# Substitutions in a nanobody modelled against a MOSC domain protein

The target is a MOSC domain-containing protein from Chloroflexota, and the sequence here may cover just one domain of it.

Target sequence: MSNARVDSLHLHEQHGEPPRQVAEAAGTVGGGLIGDSHGNRPARAVLVVDRTTHDALGLTPGDLREQITVTGLSGVTTLAPGTEVRIGGLTLRVNGECEPCTHIGEMNGRADVEAFRTSLEHRRGALCTVVAVDGPVRVGDPVEVLVAA

Starting nanobody: AVQLQASGGGFVQPGGSLRLSCAASGFTFSDYTMGWFRQAPGKEREFVSYIFYIDGSTYYEDSVKGRFTISRDNSKNTVYLQMNSLRAEDTATYYCAAWRISTDGGDGHEIIYWGQGTQVTVSS

Predicted complex (target, then binder):
Amino acid sequence: MSNARVDSLHLHEQHGEPPRQVAEAAGTVGGGLIGDSHGNRPARAVLVVDRTTHDALGLTPGDLREQITVTGLSGVTTLAPGTEVRIGGLTLRVNGECEPCTHIGEMNGRADVEAFRTSLEHRRGALCTVVAVDGPVRVGDPVEVLVAA
Amino acid sequence: AVQLQASGGGFVQPGGSLRLSCAASGFTFSDYTMGWFRQAPGKEREFVSYIFYIDGSTYYEDSVKGRFTISRDNSKNTVYLQMNSLRAEDTATYYCAAWRISTDGGDGHEIIYWGQGTQVTVSS
Repeated sequence: MSNARVDSLHLHEQHGEPPRQVAEAAGTVGGGLIGDSHGNRPARAVLVVDRTTHDALGLTPGDLREQITVTGLSGVTTLAPGTEVRIGGLTLRVNGECEPCTHIGEMNGRADVEAFRTSLEHRRGALCTVVAVDGPVRVGDPVEVLVAA
Repeated sequence: AVQLQASGGGFVQPGGSLRLSCAASGFTFSDYTMGWFRQAPGKEREFVSYIFYIDGSTYYEDSVKGRFTISRDNSKNTVYLQMNSLRAEDTATYYCAAWRISTDGGDGHEIIYWGQGTQVTVSS
């Protein structure tokens, strides 16, 4: 029994601008969150990261450029491709894990970007696409891994 | 060079059917998710359907569910869209696409190829 929940939501509205934290967002089938610049990138429309990554590395939710930060799903990054995850009113399909590069360390002001990249291996997040919409996603909503395909 | 050649568009009356094909070359077809998008004049490109490369699971935008069927033939490097019960609102340029996640973090974590498109016009 998972008690996984949405911890925070972020929209990346414009290049070069900080992400905006929101309390809820709407999804688009075949894409991501409405208002997010990644939403038309089908393989990488939504990046989902568990809060344990942020806690372990001294990060704040949103610092990894994720749209959805969750608690209670520490294995999210390594979910098998094809796995479906219900997050509030959205159903997401996992495409695979996000491979870390050194650019995310640069964005976070890290002095040793290679050490930061290595620290993110297998915890950088899951790249997903929205495949069904029954309503919005809201902070506090339940997160549930559905029966694997 | 990567090529996605869409064909099968045309004019059809409401209630009619069309079958689109998209022949692919220049990449390992079976490693890619294949899909269809459409764009009507003055509108943004929208998702229509895709077929996942691993297990062949299919996904459809709500307005086409039950009317359109996506399929793929890996031996012919081709994805198809069977469109039945066509409506005027289905009028658009239909684009096939092929995508996967990047395995080294490059290209913004996504590799995607687009076809040129084929016109579908539904008019009485």

The site spans strands bearing Arg93, Leu127 and Val131, loops bearing Val29, Pro81 and the stretch from Arg41 to Arg44, and the area around Glu99, Cys101 and Arg124. The nanobody binder approaches it through CDR2, CDR3 and part of its framework. Numbering runs sequentially along each chain and follows no antibody scheme.

Every structure, gain and loss described here is a computational estimate, not a measurement. Each variant is made from the best design so far and compared with it.

## S57G/Y59W

How does S57G/Y59W alter the interaction with the target? The predicted interaction is greatly diminished.

In CDR2, Tyr59 hydrogen-bonds to target Glu84 and Arg93 and lies against Arg93 and Val131, while binder Ser57 grazes Arg93. The variant has no reliable pose. Tryptophan lacks tyrosine's hydroxyl and glycine loosens the backbone, so either could contribute. The starting design stays.

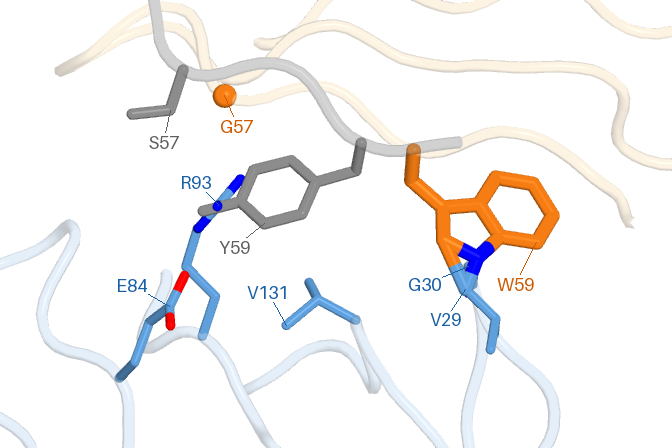
S57G/Y59W near target Glu84, Arg93 and Val131, with old side chains gray, new ones orange and target residues blue. Throughout, dashed lines are the polar contacts of just the one model drawn; only those that persist from model to model count as bonds in the text.

## I54V/D55G

Is it true that I54V/D55G outperforms the best design so far? No, it is predicted to underperform by a wide margin.

Ile54 in CDR2 rests on target Pro81, and its neighbour Asp55 forms a salt bridge with target Arg93. Valine shortens one side chain and glycine removes the other, along with its charge. Either loss might explain why the variant cannot be placed with confidence.

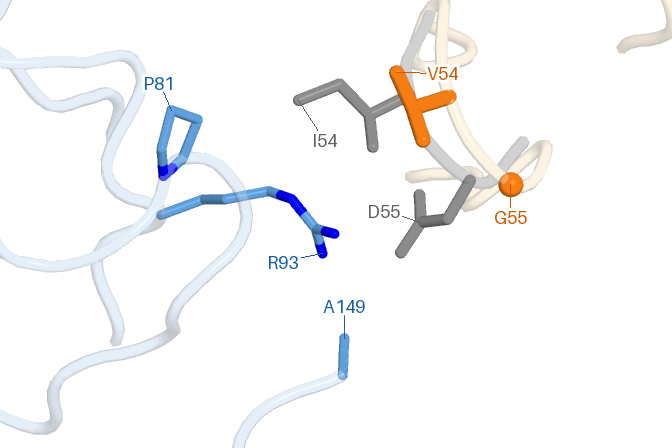
I54V/D55G laid onto the earlier pose, beside target Pro81 and Arg93.

## W99M/T103K

If you introduce W99M/T103K, does binding go down? No, predicted binding goes up, and both substitutions are carried forward.

In CDR3, Trp99 lies against target Pro42 and Ala43, whereas Met99 keeps only Pro42. Binder position 103 just brushes target Glu99, as threonine or as lysine. Elsewhere, binder Gly108 gains a backbone hydrogen bond to target Arg44, while Ile101 leaves target Gly96 and His109 leaves target Arg44 and Cys98.

Flexible methionine may let the loop resettle, and lysine may suit the nearby negative charge, but their effects cannot be separated.

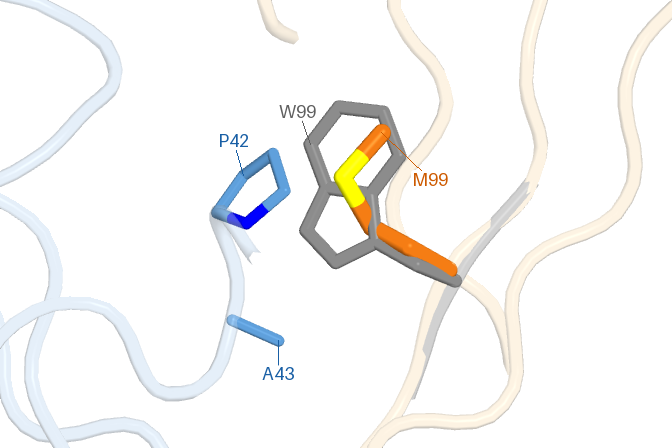
W99M beside target Pro42 and Ala43.

## F52Y/G105S

Is F52Y/G105S harmful or helpful to the complex? It is very harmful in the prediction, leaving no dependable pose.

Phe52 in CDR2 leans on target Arg93, and Gly105 in CDR3 has no lasting contact. An added hydroxyl may fit poorly at position 52, or serine may restrict a turn that glycine allows.

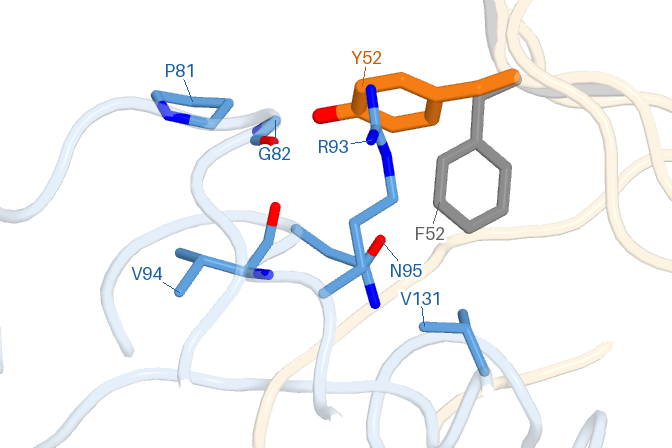
F52Y laid onto the earlier pose, near target Pro81, Arg93 and Val131.

## G105K/G108W

Does G105K/G108W make this a better binder? No, it is expected to be a much worse one.

Binder Gly105 has no steady partner, but the backbone of Gly108 hydrogen-bonds to target Arg44. With large side chains at both CDR3 positions, no convincing pose emerges. The loop may need glycine's small size or flexibility to get close.

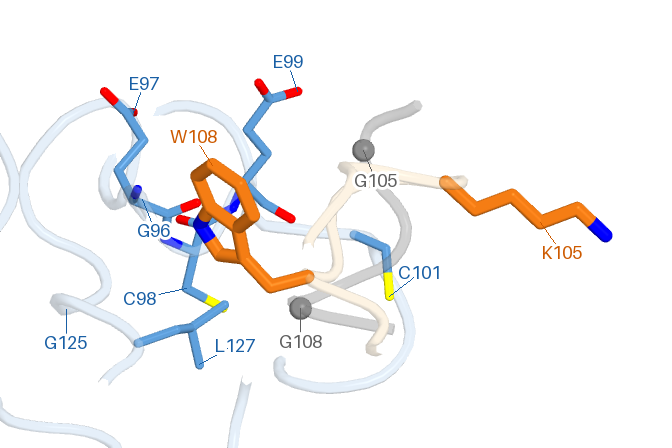
G105K/G108W laid onto the earlier pose, near target Glu97, Glu99, Cys101 and Leu127.

## F52Y/K103D

What does F52Y/K103D do to the interaction? It sharply weakens the modelled interaction.

The binder adopts a different pose. Where Phe52 meets target Arg93, Tyr52 instead lies against target Ala43 and Arg44, hydrogen-bonding to the latter. Binder Lys103 only skims target Glu99, but Asp103 contacts target Pro100, Cys101, Ile104 and Arg124. It hydrogen-bonds to the backbones of Cys101 and Ile104 and holds Arg124 by a salt bridge and a backbone hydrogen bond.

These attractive contacts do not explain the decline. Presumably they fail to repay the loss of the earlier arrangement.

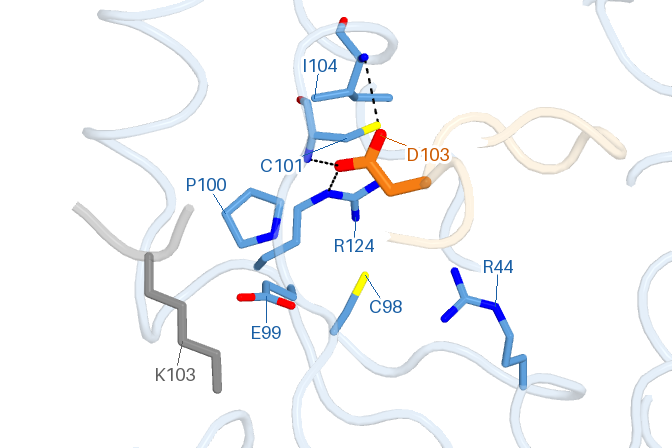
K103D near target Pro100, Cys101, Ile104 and Arg124, with the old binder laid onto the new pose.

## F52I/D55S

Is it fair to say that F52I/D55S beats the best design so far? No, its computed binding falls far short.

Both CDR2 residues engage target Arg93, Phe52 through packing and Asp55 through charge. Isoleucine offers arginine no flat ring, and serine cannot form a salt bridge, which may be why the variant's placement is uncertain.

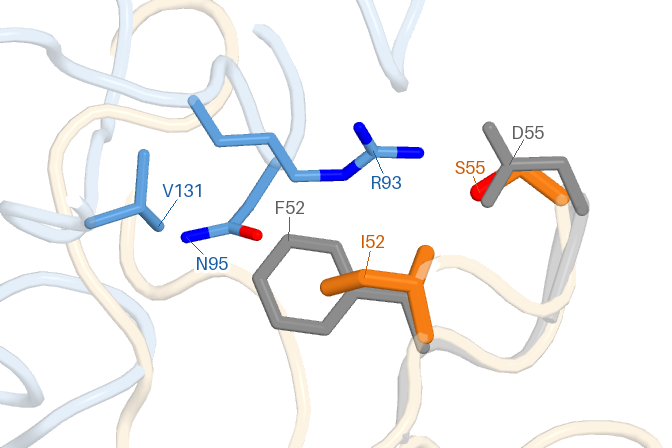
F52I/D55S laid onto the earlier pose, beside target Arg93, Asn95 and Val131.

## I54Y/D55T

So if you try I54Y/D55T, does binding drop? Yes, predicted binding drops steeply, and no trustworthy pose remains.

Tyrosine puts a large ring where binder Ile54 meets target Pro81, and threonine removes the charge that pairs binder Asp55 with target Arg93. Loss of that salt bridge is a recurring suspect, though crowding could also matter.

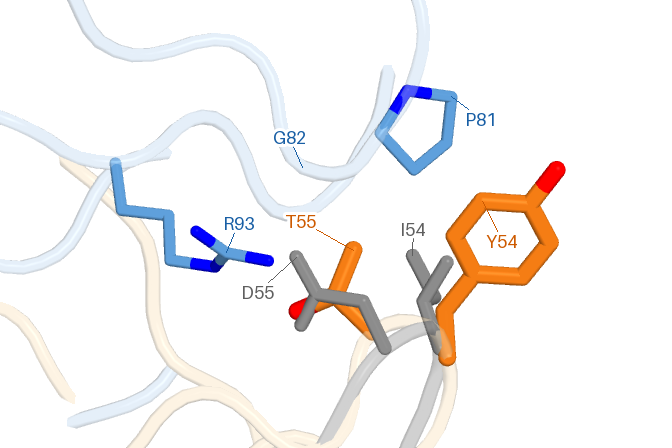
I54Y/D55T laid onto the earlier pose, beside target Pro81, Gly82 and Arg93.

## M99W/K103Y

Does M99W/K103Y help or harm the complex? It is predicted to do considerable harm.

Binder Met99 sits against target Pro42, and Lys103 lightly touches target Glu99. With aromatic rings at both positions, the pose is unresolved. Tryptophan is accommodated in the starting design, so the trouble may lie with Tyr103 or with the combination.

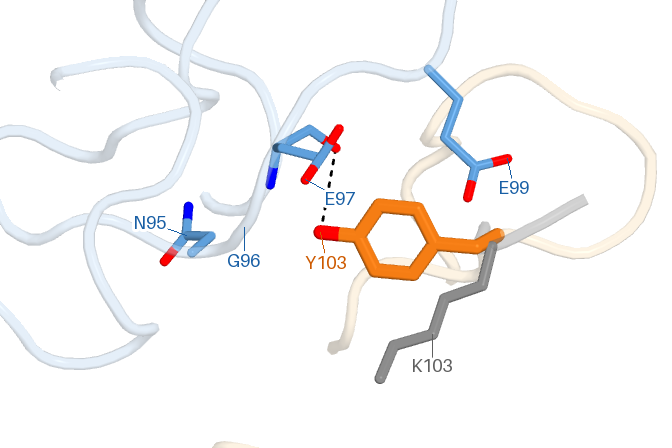
K103Y near target Asn95, Gly96, Glu97 and Glu99.

## Y59I/H109S

Is the nanobody a better binder with Y59I/H109S? Yes, it is predicted to be, and this variant becomes the best design so far.

Tyr59 in CDR2 hydrogen-bonds to target Glu84 and Arg93 and packs against Arg93 and Val131. Ile59 gives up those polar partners and nestles against target Val29 and Val131. A branched hydrocarbon plausibly suits these valines well enough to make the hydrogen bonds dispensable.

Neither histidine nor serine at binder position 109 contacts the target consistently, though that substitution could help by reshaping CDR3.

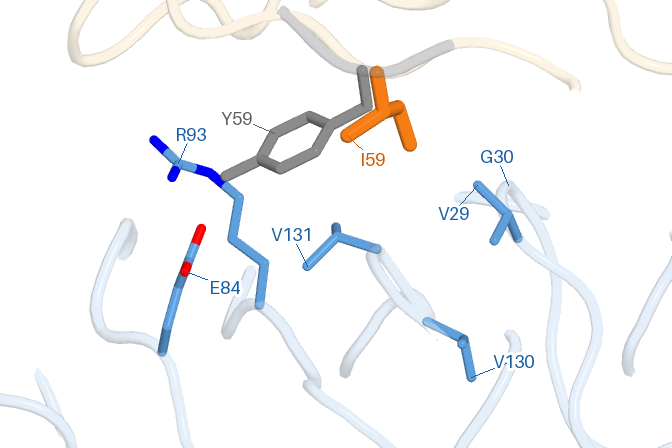
Y59I among target Val29, Glu84, Arg93 and Val131.

## I59S/E110V

How does the interaction respond to I59S/E110V? It is much weaker in the prediction, with no well-defined pose.

Serine removes the hydrophobic bulk that binder Ile59 sets against target Val29 and Val131. In CDR3, Glu110 lies along target Arg41 and Ala43 and hydrogen-bonds to the Ala43 backbone, which valine's side chain cannot do. Both parts of the interface may suffer.

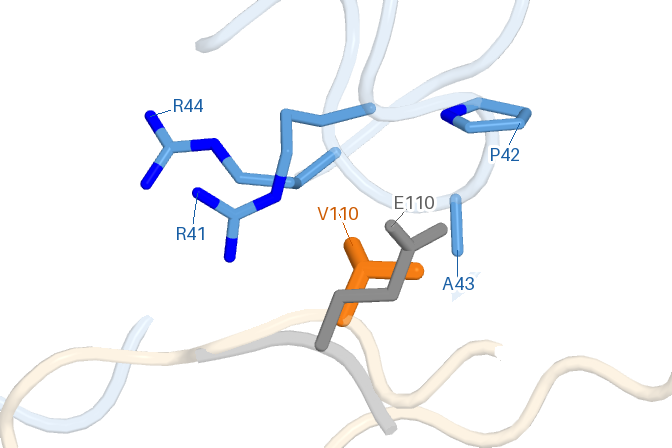
E110V laid onto the earlier pose, beside target Arg41, Pro42, Ala43 and Arg44.

## D55W/D107I

Can we say that D55W/D107I outperforms the best design so far? No, its expected binding is far poorer.

Binder Asp55 pairs with target Arg93. By now Asp107 in CDR3 forms a salt bridge with target Arg124, touches Cys101 and shares a backbone-to-backbone hydrogen bond with Glu99. Hydrophobic replacements can form neither salt bridge, a likely reason that no reliable pose is found.

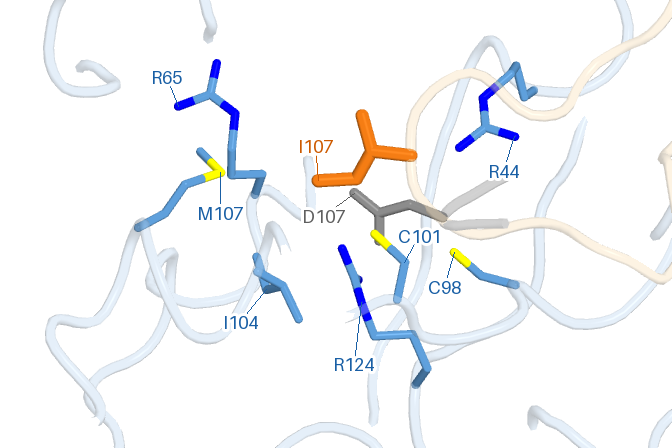
D107I near target Arg44, Cys101, Ile104 and Arg124.

## I59V/E110V

If you make I59V/E110V, does binding fall? Yes, modelled binding falls a long way.

Binder Val59 keeps target Val131 but loses Val29. Binder Val110 touches target Arg44, giving up glutamate's contacts with Arg41 and Ala43, including the hydrogen bond. CDR2 contacts also shift: Tyr50 trades target Gly30 for Thr129, and Phe52 trades target Val131 for Pro81 and Gly82.

Even with a milder substitution at position 59, E110V again accompanies a large decline. That suggests the glutamate matters, without isolating it.

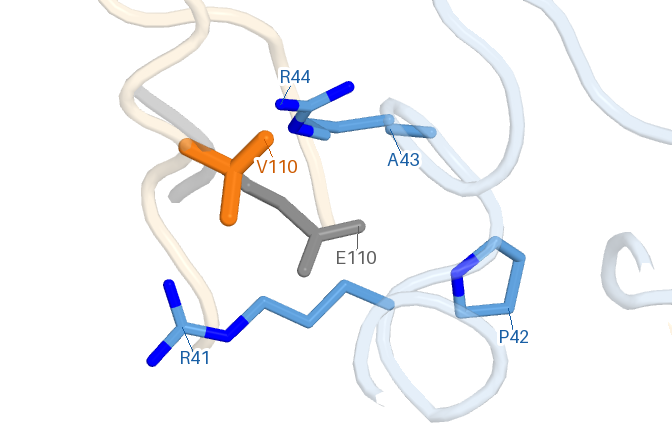
E110V beside target Arg41, Pro42, Ala43 and Arg44.

## G106D/G108L

Is G106D/G108L helpful or harmful? The computed effect is strongly harmful.

Binder Gly106 hardly reaches target Glu99 and Cys101, whereas Asp106 rests on Cys101 and forms a salt bridge with target Arg124. However, binder Asp107 loses those same contacts and its backbone bond to Glu99. Leu108 loses glycine's hydrogen bond to target Arg44, although binder Glu110 gains packing against Pro42 and Arg44.

The new aspartate seems merely to displace its neighbour while the loop sheds backbone bonds.

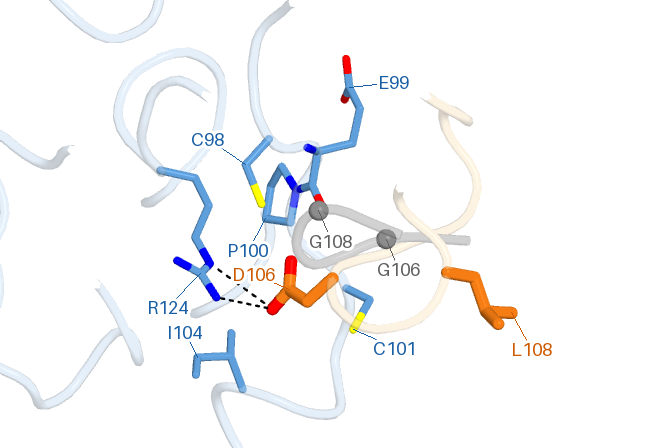
G106D/G108L near target Glu99, Cys101 and Arg124, with the old binder laid onto the new pose.

## Y50L/I112L

Does Y50L/I112L improve the binder? Yes, predicted binding improves, and both substitutions are kept.

Tyr50 in CDR2 hydrogen-bonds to the backbone of target Gly30 and packs against Gly30 and Pro42, while Leu50 only grazes target Pro42 and Thr129. In CDR3, Ile112 has no persistent contact, and Leu112 just reaches target Asn40. The contacts do not explain this gain.

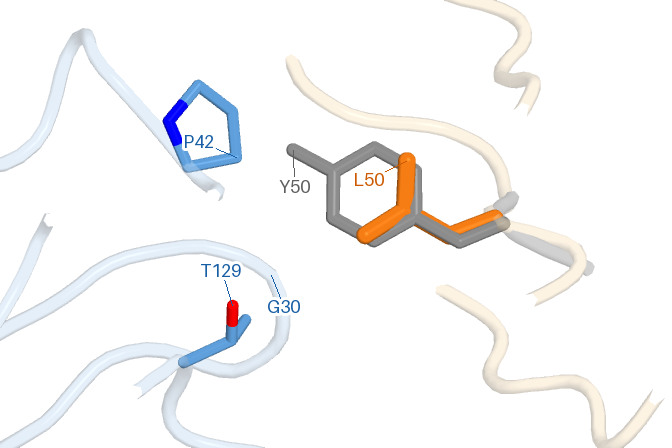
Y50L beside target Gly30, Pro42 and Thr129.

## What this target wants from a binder

The best design overall carries Y50L/Y59I/W99M/T103K/H109S/I112L. It is predicted to bind far better than the start, with a confidently modelled interface.

Final nanobody: AVQLQASGGGFVQPGGSLRLSCAASGFTFSDYTMGWFRQAPGKEREFVSLIFYIDGSTIYEDSVKGRFTISRDNSKNTVYLQMNSLRAEDTATYYCAAMRISKDGGDGSEILYWGQGTQVTVSS

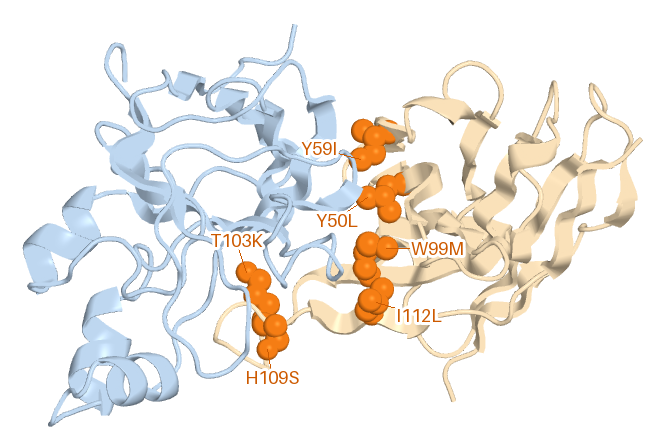
The final complex, with the target pale blue, the binder pale orange and side chains that differ from the start as orange spheres.

The predictions favor acidic binder residues facing the target's arginines: Asp55 at Arg93, Asp107 at Arg124, and Glu110 alongside Arg41 and Arg44, where it bonds to the Ala43 backbone. Binder Phe52 and Ser57 add packing and a hydrogen bond at Arg93.

They also favor hydrophobic side chains around these anchors. Binder Ile59 covers target Val29 and Val131, Ile54 meets target Pro81, Met99 meets target Pro42 and Ala43, and Ile101 reaches target Ala43, Arg44, Asn95 and Leu127. Framework Phe37 and Phe47 rest against target Pro42 and Val29 respectively, and leucine is enough at binder position 50.

Because substitutions come in pairs, each individual preference remains an inference. On that footing, the predictions argue against neutralizing the binder's acidic anchors, replacing Phe52, shrinking Ile59 or adding bulk at Gly108, whose backbone bonds to target Arg44.